# An antibody Fv against an archaeal TusA family sulfurtransferase

A phenylalanine juts from a helix of the target, an archaeal TusA family sulfurtransferase, and both chains of the starting antibody Fv meet around it. Nearby lie a loop bearing a tyrosine and a cysteine, and several acidic side chains. Every structure and binding effect here is computed, not measured.

Target: MPDRGEGFPRPTKTLDCIGLYCPEPVFRTREEISMVQVGQVLEVLADDPAFESDMRSWAKHSGHEVLSVEKVDGKFRFLIRRIM

Starting Fv: VH: QVQLQQPGAELVKPGTSMKLSCKASGYTFTSHYMHWVKQRPGQGLEWIGMIYPEVGTAKYNENFKSKATLTVDKSSSTAYMQFSSLTSEDSAVYYCVRLYYDVLNLDVYFDYWGQGTTLTVSS VL: DIVLTQSPASLAVSLGQRATISCRASESVTSAGVSLLHWYQQKPGQPPKLLIFRGSILQSGIPVRFSGSGSRTDFTLTINPVEADDVATYYCHQARSSPTTFGSGTKLEIK

Predicted complex (target, then binder):
Amino acid sequence: MPDRGEGFPRPTKTLDCIGLYCPEPVFRTREEISMVQVGQVLEVLADDPAFESDMRSWAKHSGHEVLSVEKVDGKFRFLIRRIM
Amino acid sequence: QVQLQQPGAELVKPGTSMKLSCKASGYTFTSHYMHWVKQRPGQGLEWIGMIYPEVGTAKYNENFKSKATLTVDKSSSTAYMQFSSLTSEDSAVYYCVRLYYDVLNLDVYFDYWGQGTTLTVSS
Amino acid sequence: DIVLTQSPASLAVSLGQRATISCRASESVTSAGVSLLHWYQQKPGQPPKLLIFRGSILQSGIPVRFSGSGSRTDFTLTINPVEADDVATYYCHQARSSPTTFGSGTKLEIK
């Protein structure tokens, strides 16, 4: 795995979903990714227990690129690049 | 085949605490959020909160944070809602309800409901 | 909180006629073409039962005389033709935003 944060583009925008629960974190991510430019990176923060699995499934189907995932004390930090 | 079993009625005194149960069968208990909904007589439906049984993480409607605590027992596939200090305003039917969730389709709805427990808080 | 306003509060319809029930959301429950707005039927003494999900999709086992339409803030449940078995209260439900909320309900009666 590449090192967290080093060598990755800086996120253009951060979406804070801490305290929200399914489906709201993924739903908001799907809306927000359409608002950054293709090639840009969205940072998403969440603590919903289903979030990592939801995001990986959605990113795979949509074709967006998951650059990194960190999980510390039940909190996730996702970096995702818009591809289309 | 999916069933959520709740006691039909409970009668309790004001100021006490009470734990309502919801026993699940016919599906993998840990793979679905369990929600709880209140319905006062002749009134609509009010969401209380939800719990994810795999890890026991719960979220609450702000109006119920000081009133209710949600827990699960994974070994018996049972969800619980515990009330703090009951008042007559807590008299209602309480439903447990399973969330059907598919992240790809954004299917997020209540597909199976318990029969409800009628809670009466009376002096 | 998203407030769901149903109209009418009660409705009396002759057997064989059309019933139309409205649900209006205080803000959009639709994004990117997906409506997180659902309809439930509750008969006296029973729990609610899912009829329609995502605004317009009929749940398995529900008769085709039930249908749903609408988007964003304005949604409609249609029952056509109304049968005696349809005496119930109908609720809309949004799952777009926390807290999830329900409409005030519409009671359907046969006249």

Numbering runs sequentially along each chain, without an antibody scheme. Binder residues are marked heavy or light, and the template is the best design so far.

## CDR-H3 and CDR-L1 around the target's Phe27

The first mutant swaps heavy Leu106 to Phe and light Ser31 to Phe, and is predicted to match the starting template as a binder. The heavy ring lies against the target's Phe27 and Arg30, as the leucine does. The light ring keeps the serine's neighbours, target Phe27 and Glu31, but cannot hydrogen-bond to the glutamate. Neither swap is kept.

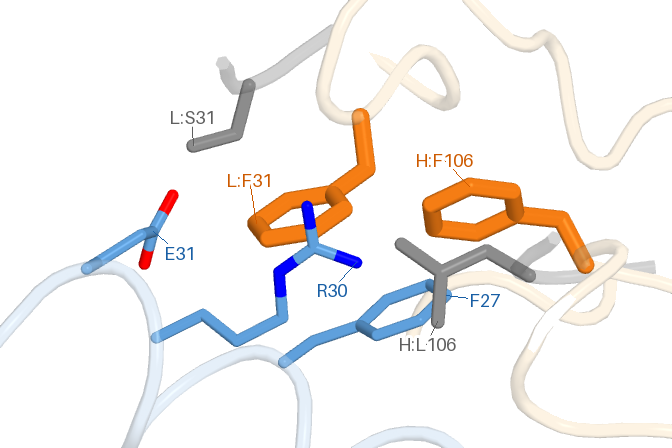
Light Ser31 to Phe and heavy Leu106 to Phe, old side chains gray and new ones orange, with target Phe27, Arg30 and Glu31 in blue. Dashes in these pictures mark polar contacts in a single prediction; some don't hold up in repeat predictions, and the text doesn't count them.

With heavy Leu106 to Pro, modelling suggests the Fv retains its affinity. Even proline reaches target Phe27 and Arg30, so this position seems undemanding about shape. The template is unchanged.

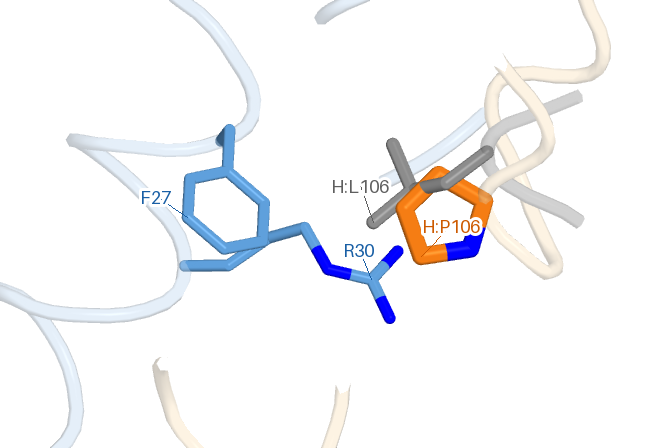
Heavy Leu106 to Pro, with target Phe27 and Arg30.

Heavy Val55 to Thr, heavy Leu104 to Ile and light Ala32 to Leu together give a firmer predicted hold than the template's. The threonine settles against target Pro49, which the valine only grazes. The isoleucine keeps target His61, trades Ser57 for Trp58, and hydrogen-bonds to Arg30 through its backbone. The new leucine reaches target Arg30 and Glu31, where alanine has no stable contact. Any of these could help, and all three enter the template.

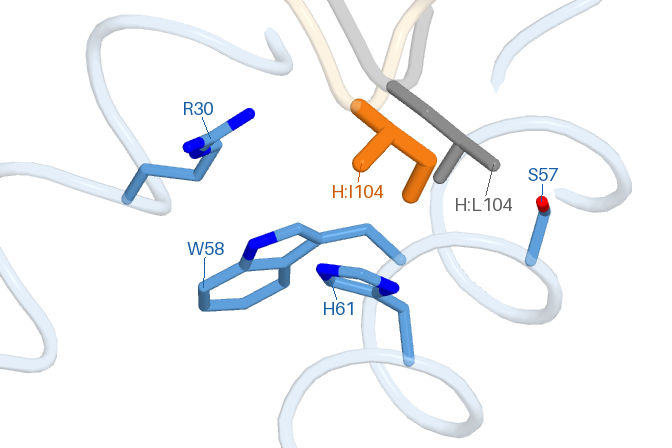
Heavy Leu104 to Ile, with target Arg30, Ser57, Trp58 and His61.

## The target's Tyr21 and Cys22 loop

Combining heavy Val108 to Lys, light Leu32 to Gly and light Pro99 to Phe produces much weaker predicted binding. The lysine keeps target Pro23 and hydrogen-bonds to the Cys22 backbone, but brings charge into a largely nonpolar spot. Glycine gives up target Arg30 and Glu31, and the phenylalanine finds no lasting partner. Heavy Val103 also loses its backbone bond to target Arg30. The blame cannot be apportioned, and all three are dropped.

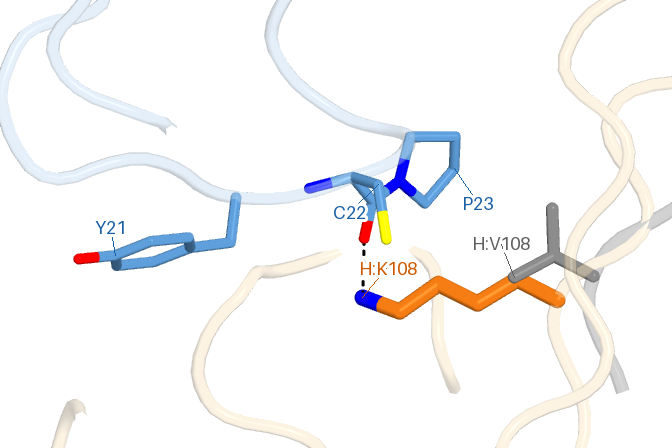
Heavy Val108 to Lys, with target Tyr21, Cys22 and Pro23.

For light Pro99 to Tyr, estimated affinity is higher than the template's, and the swap is kept. The contacts do not explain it: proline brushes target Tyr21, while tyrosine makes no stable contact. Elsewhere, target Tyr21 exchanges heavy Trp47 for heavy Thr57, and heavy Tyr101 loses its hydrogen bond to target Asp54.

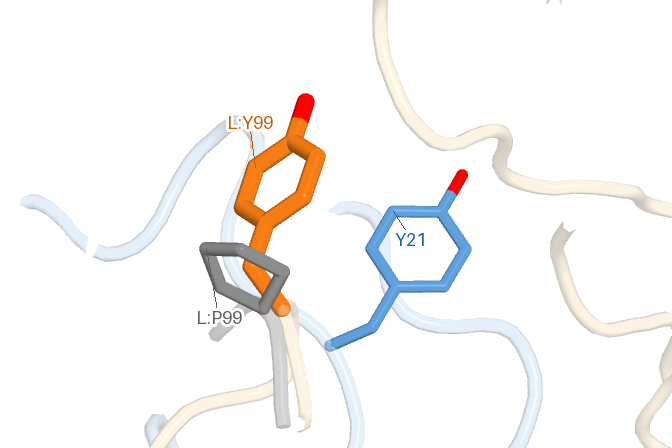
Light Pro99 to Tyr, with target Tyr21.

If heavy Tyr33 goes to Glu, the template remains by far the better predicted binder. The tyrosine rests on target Tyr21 and Cys22 and hydrogen-bonds to Asp48; glutamate keeps only Cys22. Heavy Tyr52 takes over the hydrogen bond, but that probably cannot offset losing a ring and placing an acid near an acid.

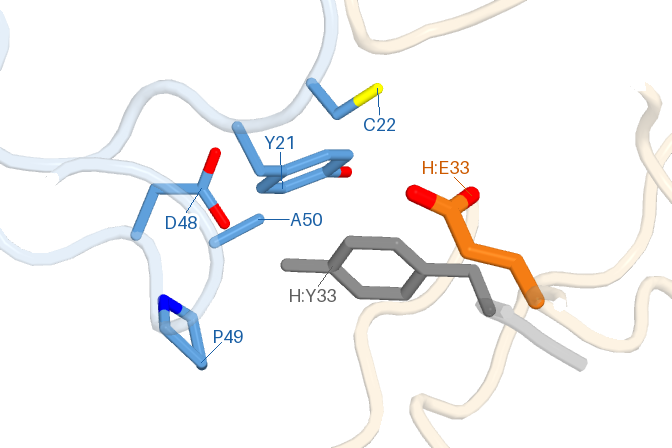
Heavy Tyr33 to Glu, with target Tyr21, Cys22 and Asp48.

## The target's Phe27 helix and Pro49 edge

Modelling suggests that heavy Leu106 to Arg leaves affinity about where it is. Arginine still covers target Phe27 and Arg30, although its charge now sits near the latter's. The return of heavy Tyr101's hydrogen bond to target Asp54 may compensate. The leucine stays.

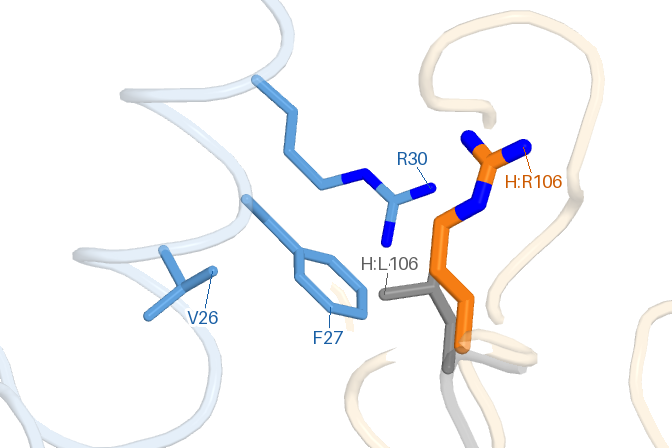
Heavy Leu106 to Arg, with target Val26, Phe27 and Arg30.

Judged against the template, the mutant with heavy Thr55 to Ile, light Ser31 to Tyr and light Ser97 to Lys has a looser predicted hold and is set aside. Isoleucine still meets target Pro49, tyrosine adds Phe27 while preserving the hydrogen bond to Glu31, and lysine leans on Glu24, which the serine only skims. Heavy Thr57 slips off target Pro49, but the contacts otherwise offer little explanation.

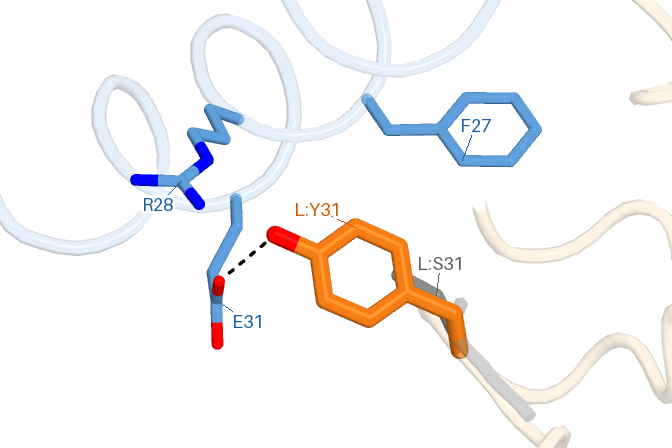
Light Ser31 to Tyr, with target Phe27, Arg28 and Glu31.

Pairing heavy Tyr52 to Arg with light Ser31 to Tyr produces far weaker computed binding. The original heavy ring lies across target Pro49 and Ala50, whereas arginine hardly reaches the proline. The light tyrosine now hydrogen-bonds to the target's Phe27 backbone instead of Glu31. Losing the ring on proline is a plausible cost, though neither swap is isolated. Both are discarded.

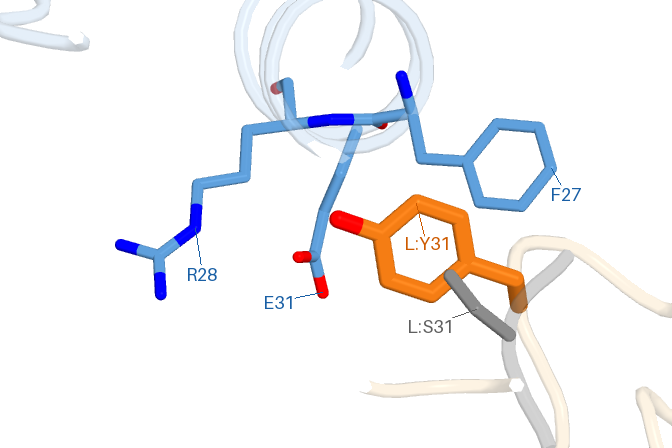
Light Ser31 to Tyr in this pairing, with target Phe27, Arg28 and Glu31.

## CDR-H3 and the light loops, from the target's Pro23 to Asp54

Heavy Tyr101 to Phe has a higher estimated affinity than the template and is carried forward. The ring keeps target Cys22, Pro23 and Asp54 and adds Val26. The tyrosine's hydrogen bond to Asp54 is already absent in the template, so shedding the hydroxyl probably costs little and lets the ring settle into a mostly nonpolar patch.

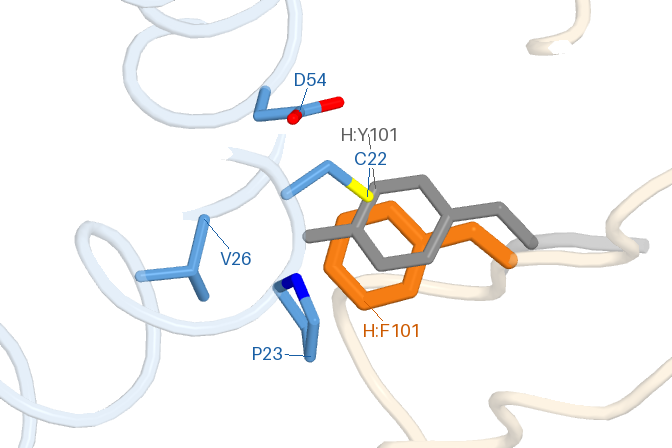
Heavy Tyr101 to Phe, with target Cys22, Pro23, Val26 and Asp54.

If heavy Leu99 to Pro and light Ala95 to Gly go in together, the template remains much the better predicted binder. The leucine's faint contact with target Cys22 disappears, while glycine grazes Pro23 as alanine does. Heavy Phe101 loses target Val26, suggesting an indirect effect on loop shape.

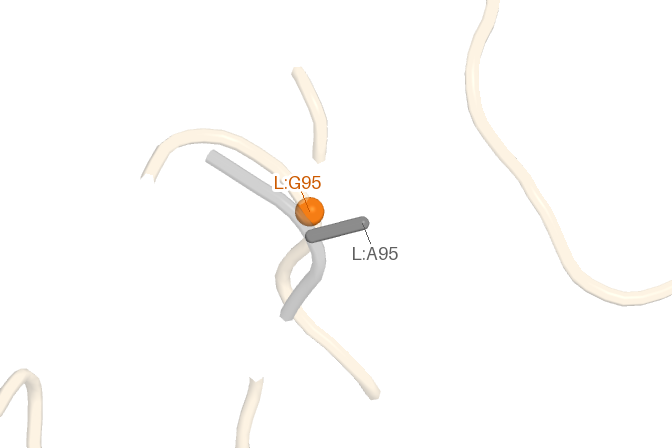
Light Ala95 to Gly, with no target residue near enough to draw.

On swapping light Leu36 to Val, the modelled Fv retains its affinity. The shorter side chain still reaches target Phe27, which apparently suffices. The template keeps leucine.

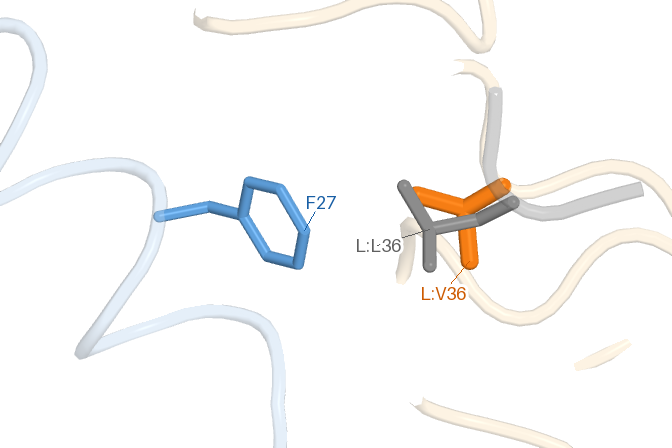
Light Leu36 to Val, with target Phe27.

Heavy Leu99 to Pro alone gives a looser predicted hold and is not kept. Again the brush with target Cys22 goes and heavy Phe101 leaves target Val26. Heavy Val103 also loses target Trp58 and its backbone bond to Arg30, although the light chain gains contacts. Proline may distort the base of CDR-H3. The earlier pair's larger loss suggests that light Gly95 adds a cost there.

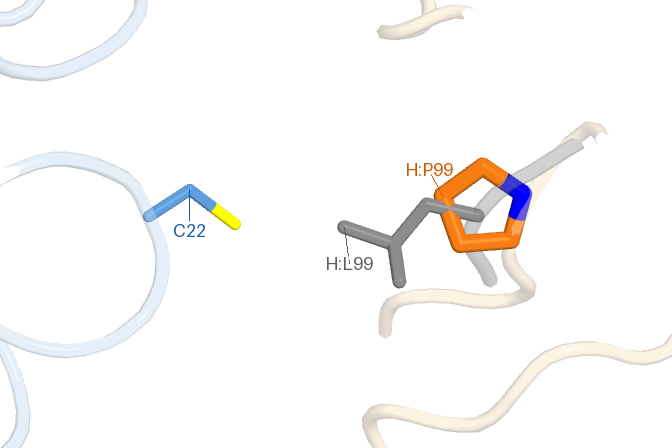
Heavy Leu99 to Pro, with target Cys22.

What heavy Val103 to Lys and light Val34 to Ile produce is tighter predicted binding, and both join the template. Lysine gives up target Val26 and the backbone bond to Arg30, but lies along Ser57 and Trp58 and forms a salt bridge with Asp54. The isoleucine reaches target Phe27 and Arg30, where valine has no lasting contact. Target Arg30 now bonds to the backbones of light Ser31 and Leu32 instead of heavy Ile104. Charge pairing and added nonpolar contact may both contribute.

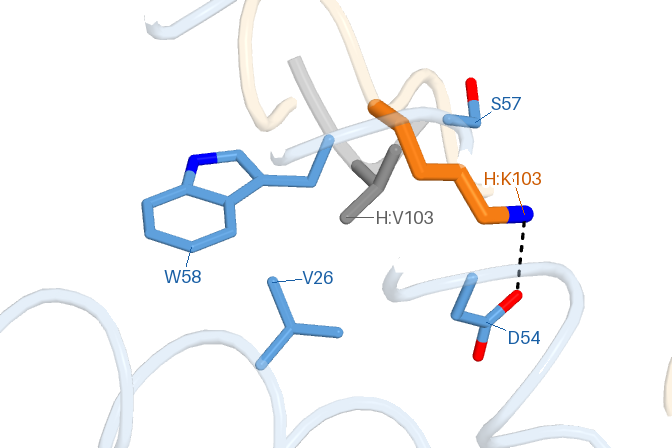
Heavy Val103 to Lys, with target Val26, Asp54, Ser57 and Trp58.

## The target's Pro49 and Tyr21 loops

For heavy Tyr52 to Val, heavy Leu106 to Val and light Leu36 to Tyr, estimated affinity is far below the template's, and none is kept. Heavy Val52 touches target Tyr21 and Pro49 but loses Ala50. Heavy Val106 keeps target Phe27 but loses Arg30 and Trp58. Light Tyr36 still meets target Phe27, while heavy Phe101 leaves it. Shortened side chains, crowding by the new ring, or both could be responsible.

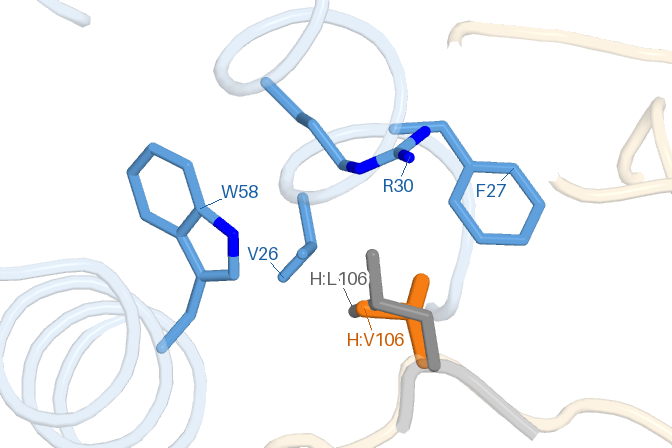
Heavy Leu106 to Val, with target Val26, Phe27, Arg30 and Trp58.

If heavy Thr55 goes to Ala, the mutant is predicted to match the template. Alanine still touches target Pro49, so the hydroxyl seems dispensable. Threonine stays.

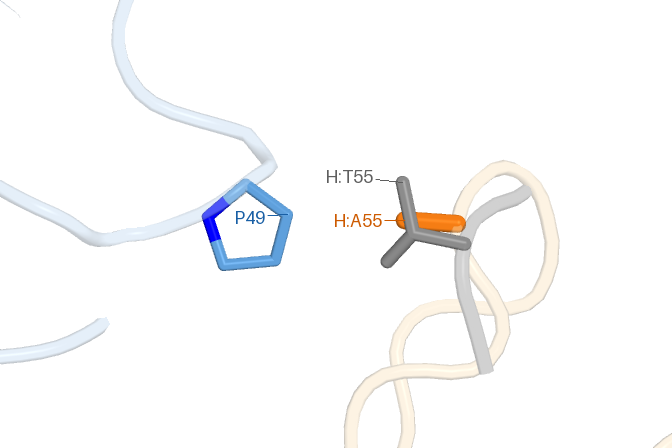
Heavy Thr55 to Ala, with target Pro49.

With heavy Tyr33 to Gln and light Ser98 to Glu, modelling suggests a large loss of affinity, and both are dropped. Like glutamate before it, glutamine keeps target Cys22 but loses Tyr21 and the bond to Asp48. The light glutamate gains target Leu20 and a bond to the Tyr21 backbone, but replaces serine's hydrogen bonds to Glu24 with a nearby like charge. Either change could be costly.

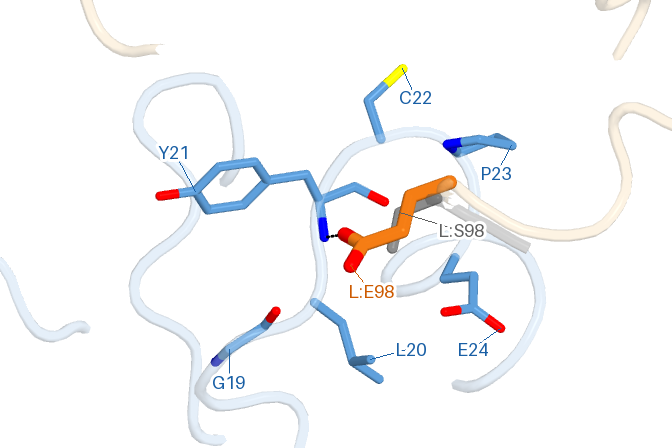
Light Ser98 to Glu, with target Leu20, Tyr21 and Glu24.

## The whole interface

The best design carries heavy Thr55, Phe101, Lys103 and Ile104, with light Leu32, Ile34 and Tyr99. It is predicted to bind far better than the starting Fv, and its interface is modelled with confidence.

Final Fv: VH: QVQLQQPGAELVKPGTSMKLSCKASGYTFTSHYMHWVKQRPGQGLEWIGMIYPETGTAKYNENFKSKATLTVDKSSSTAYMQFSSLTSEDSAVYYCVRLYFDKINLDVYFDYWGQGTTLTVSS VL: DIVLTQSPASLAVSLGQRATISCRASESVTSLGISLLHWYQQKPGQPPKLLIFRGSILQSGIPVRFSGSGSRTDFTLTINPVEADDVATYYCHQARSSYTTFGSGTKLEIK

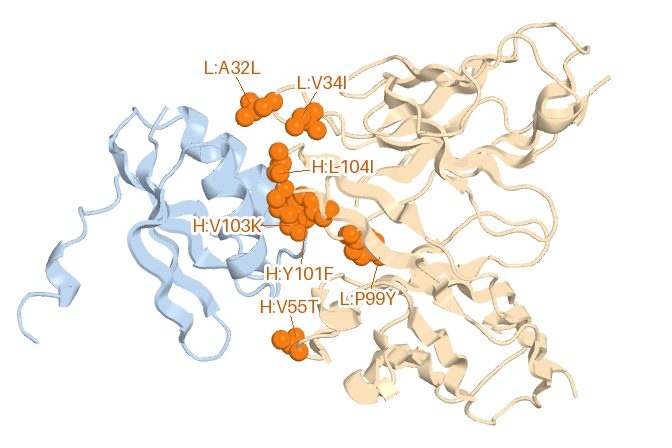
The final complex, target pale blue and binder pale orange, with side chains that differ from the start as orange spheres.

The predictions favor aromatic rings on the heavy chain: Tyr33 against the target's Tyr21, Cys22 and Asp48, Tyr52 over its Pro49 and Ala50, and Phe101 beside its Pro23 and Val26. Around target Phe27 and Arg30, they favor aliphatic side chains at light 32, 34 and 36, while heavy 106 tolerates variety.

The favored designs also give the target's acids partners: heavy Lys103 for Asp54, light Ser98 for Glu24, and light Ser31 and Arg96 for Glu31, though none is tested alone. The modelled losses argue against acids near target Asp48 or Glu24 and against proline at heavy 99. More tentatively, since these swaps come only in combination, they argue against charge at heavy 108 and tyrosine at light 31.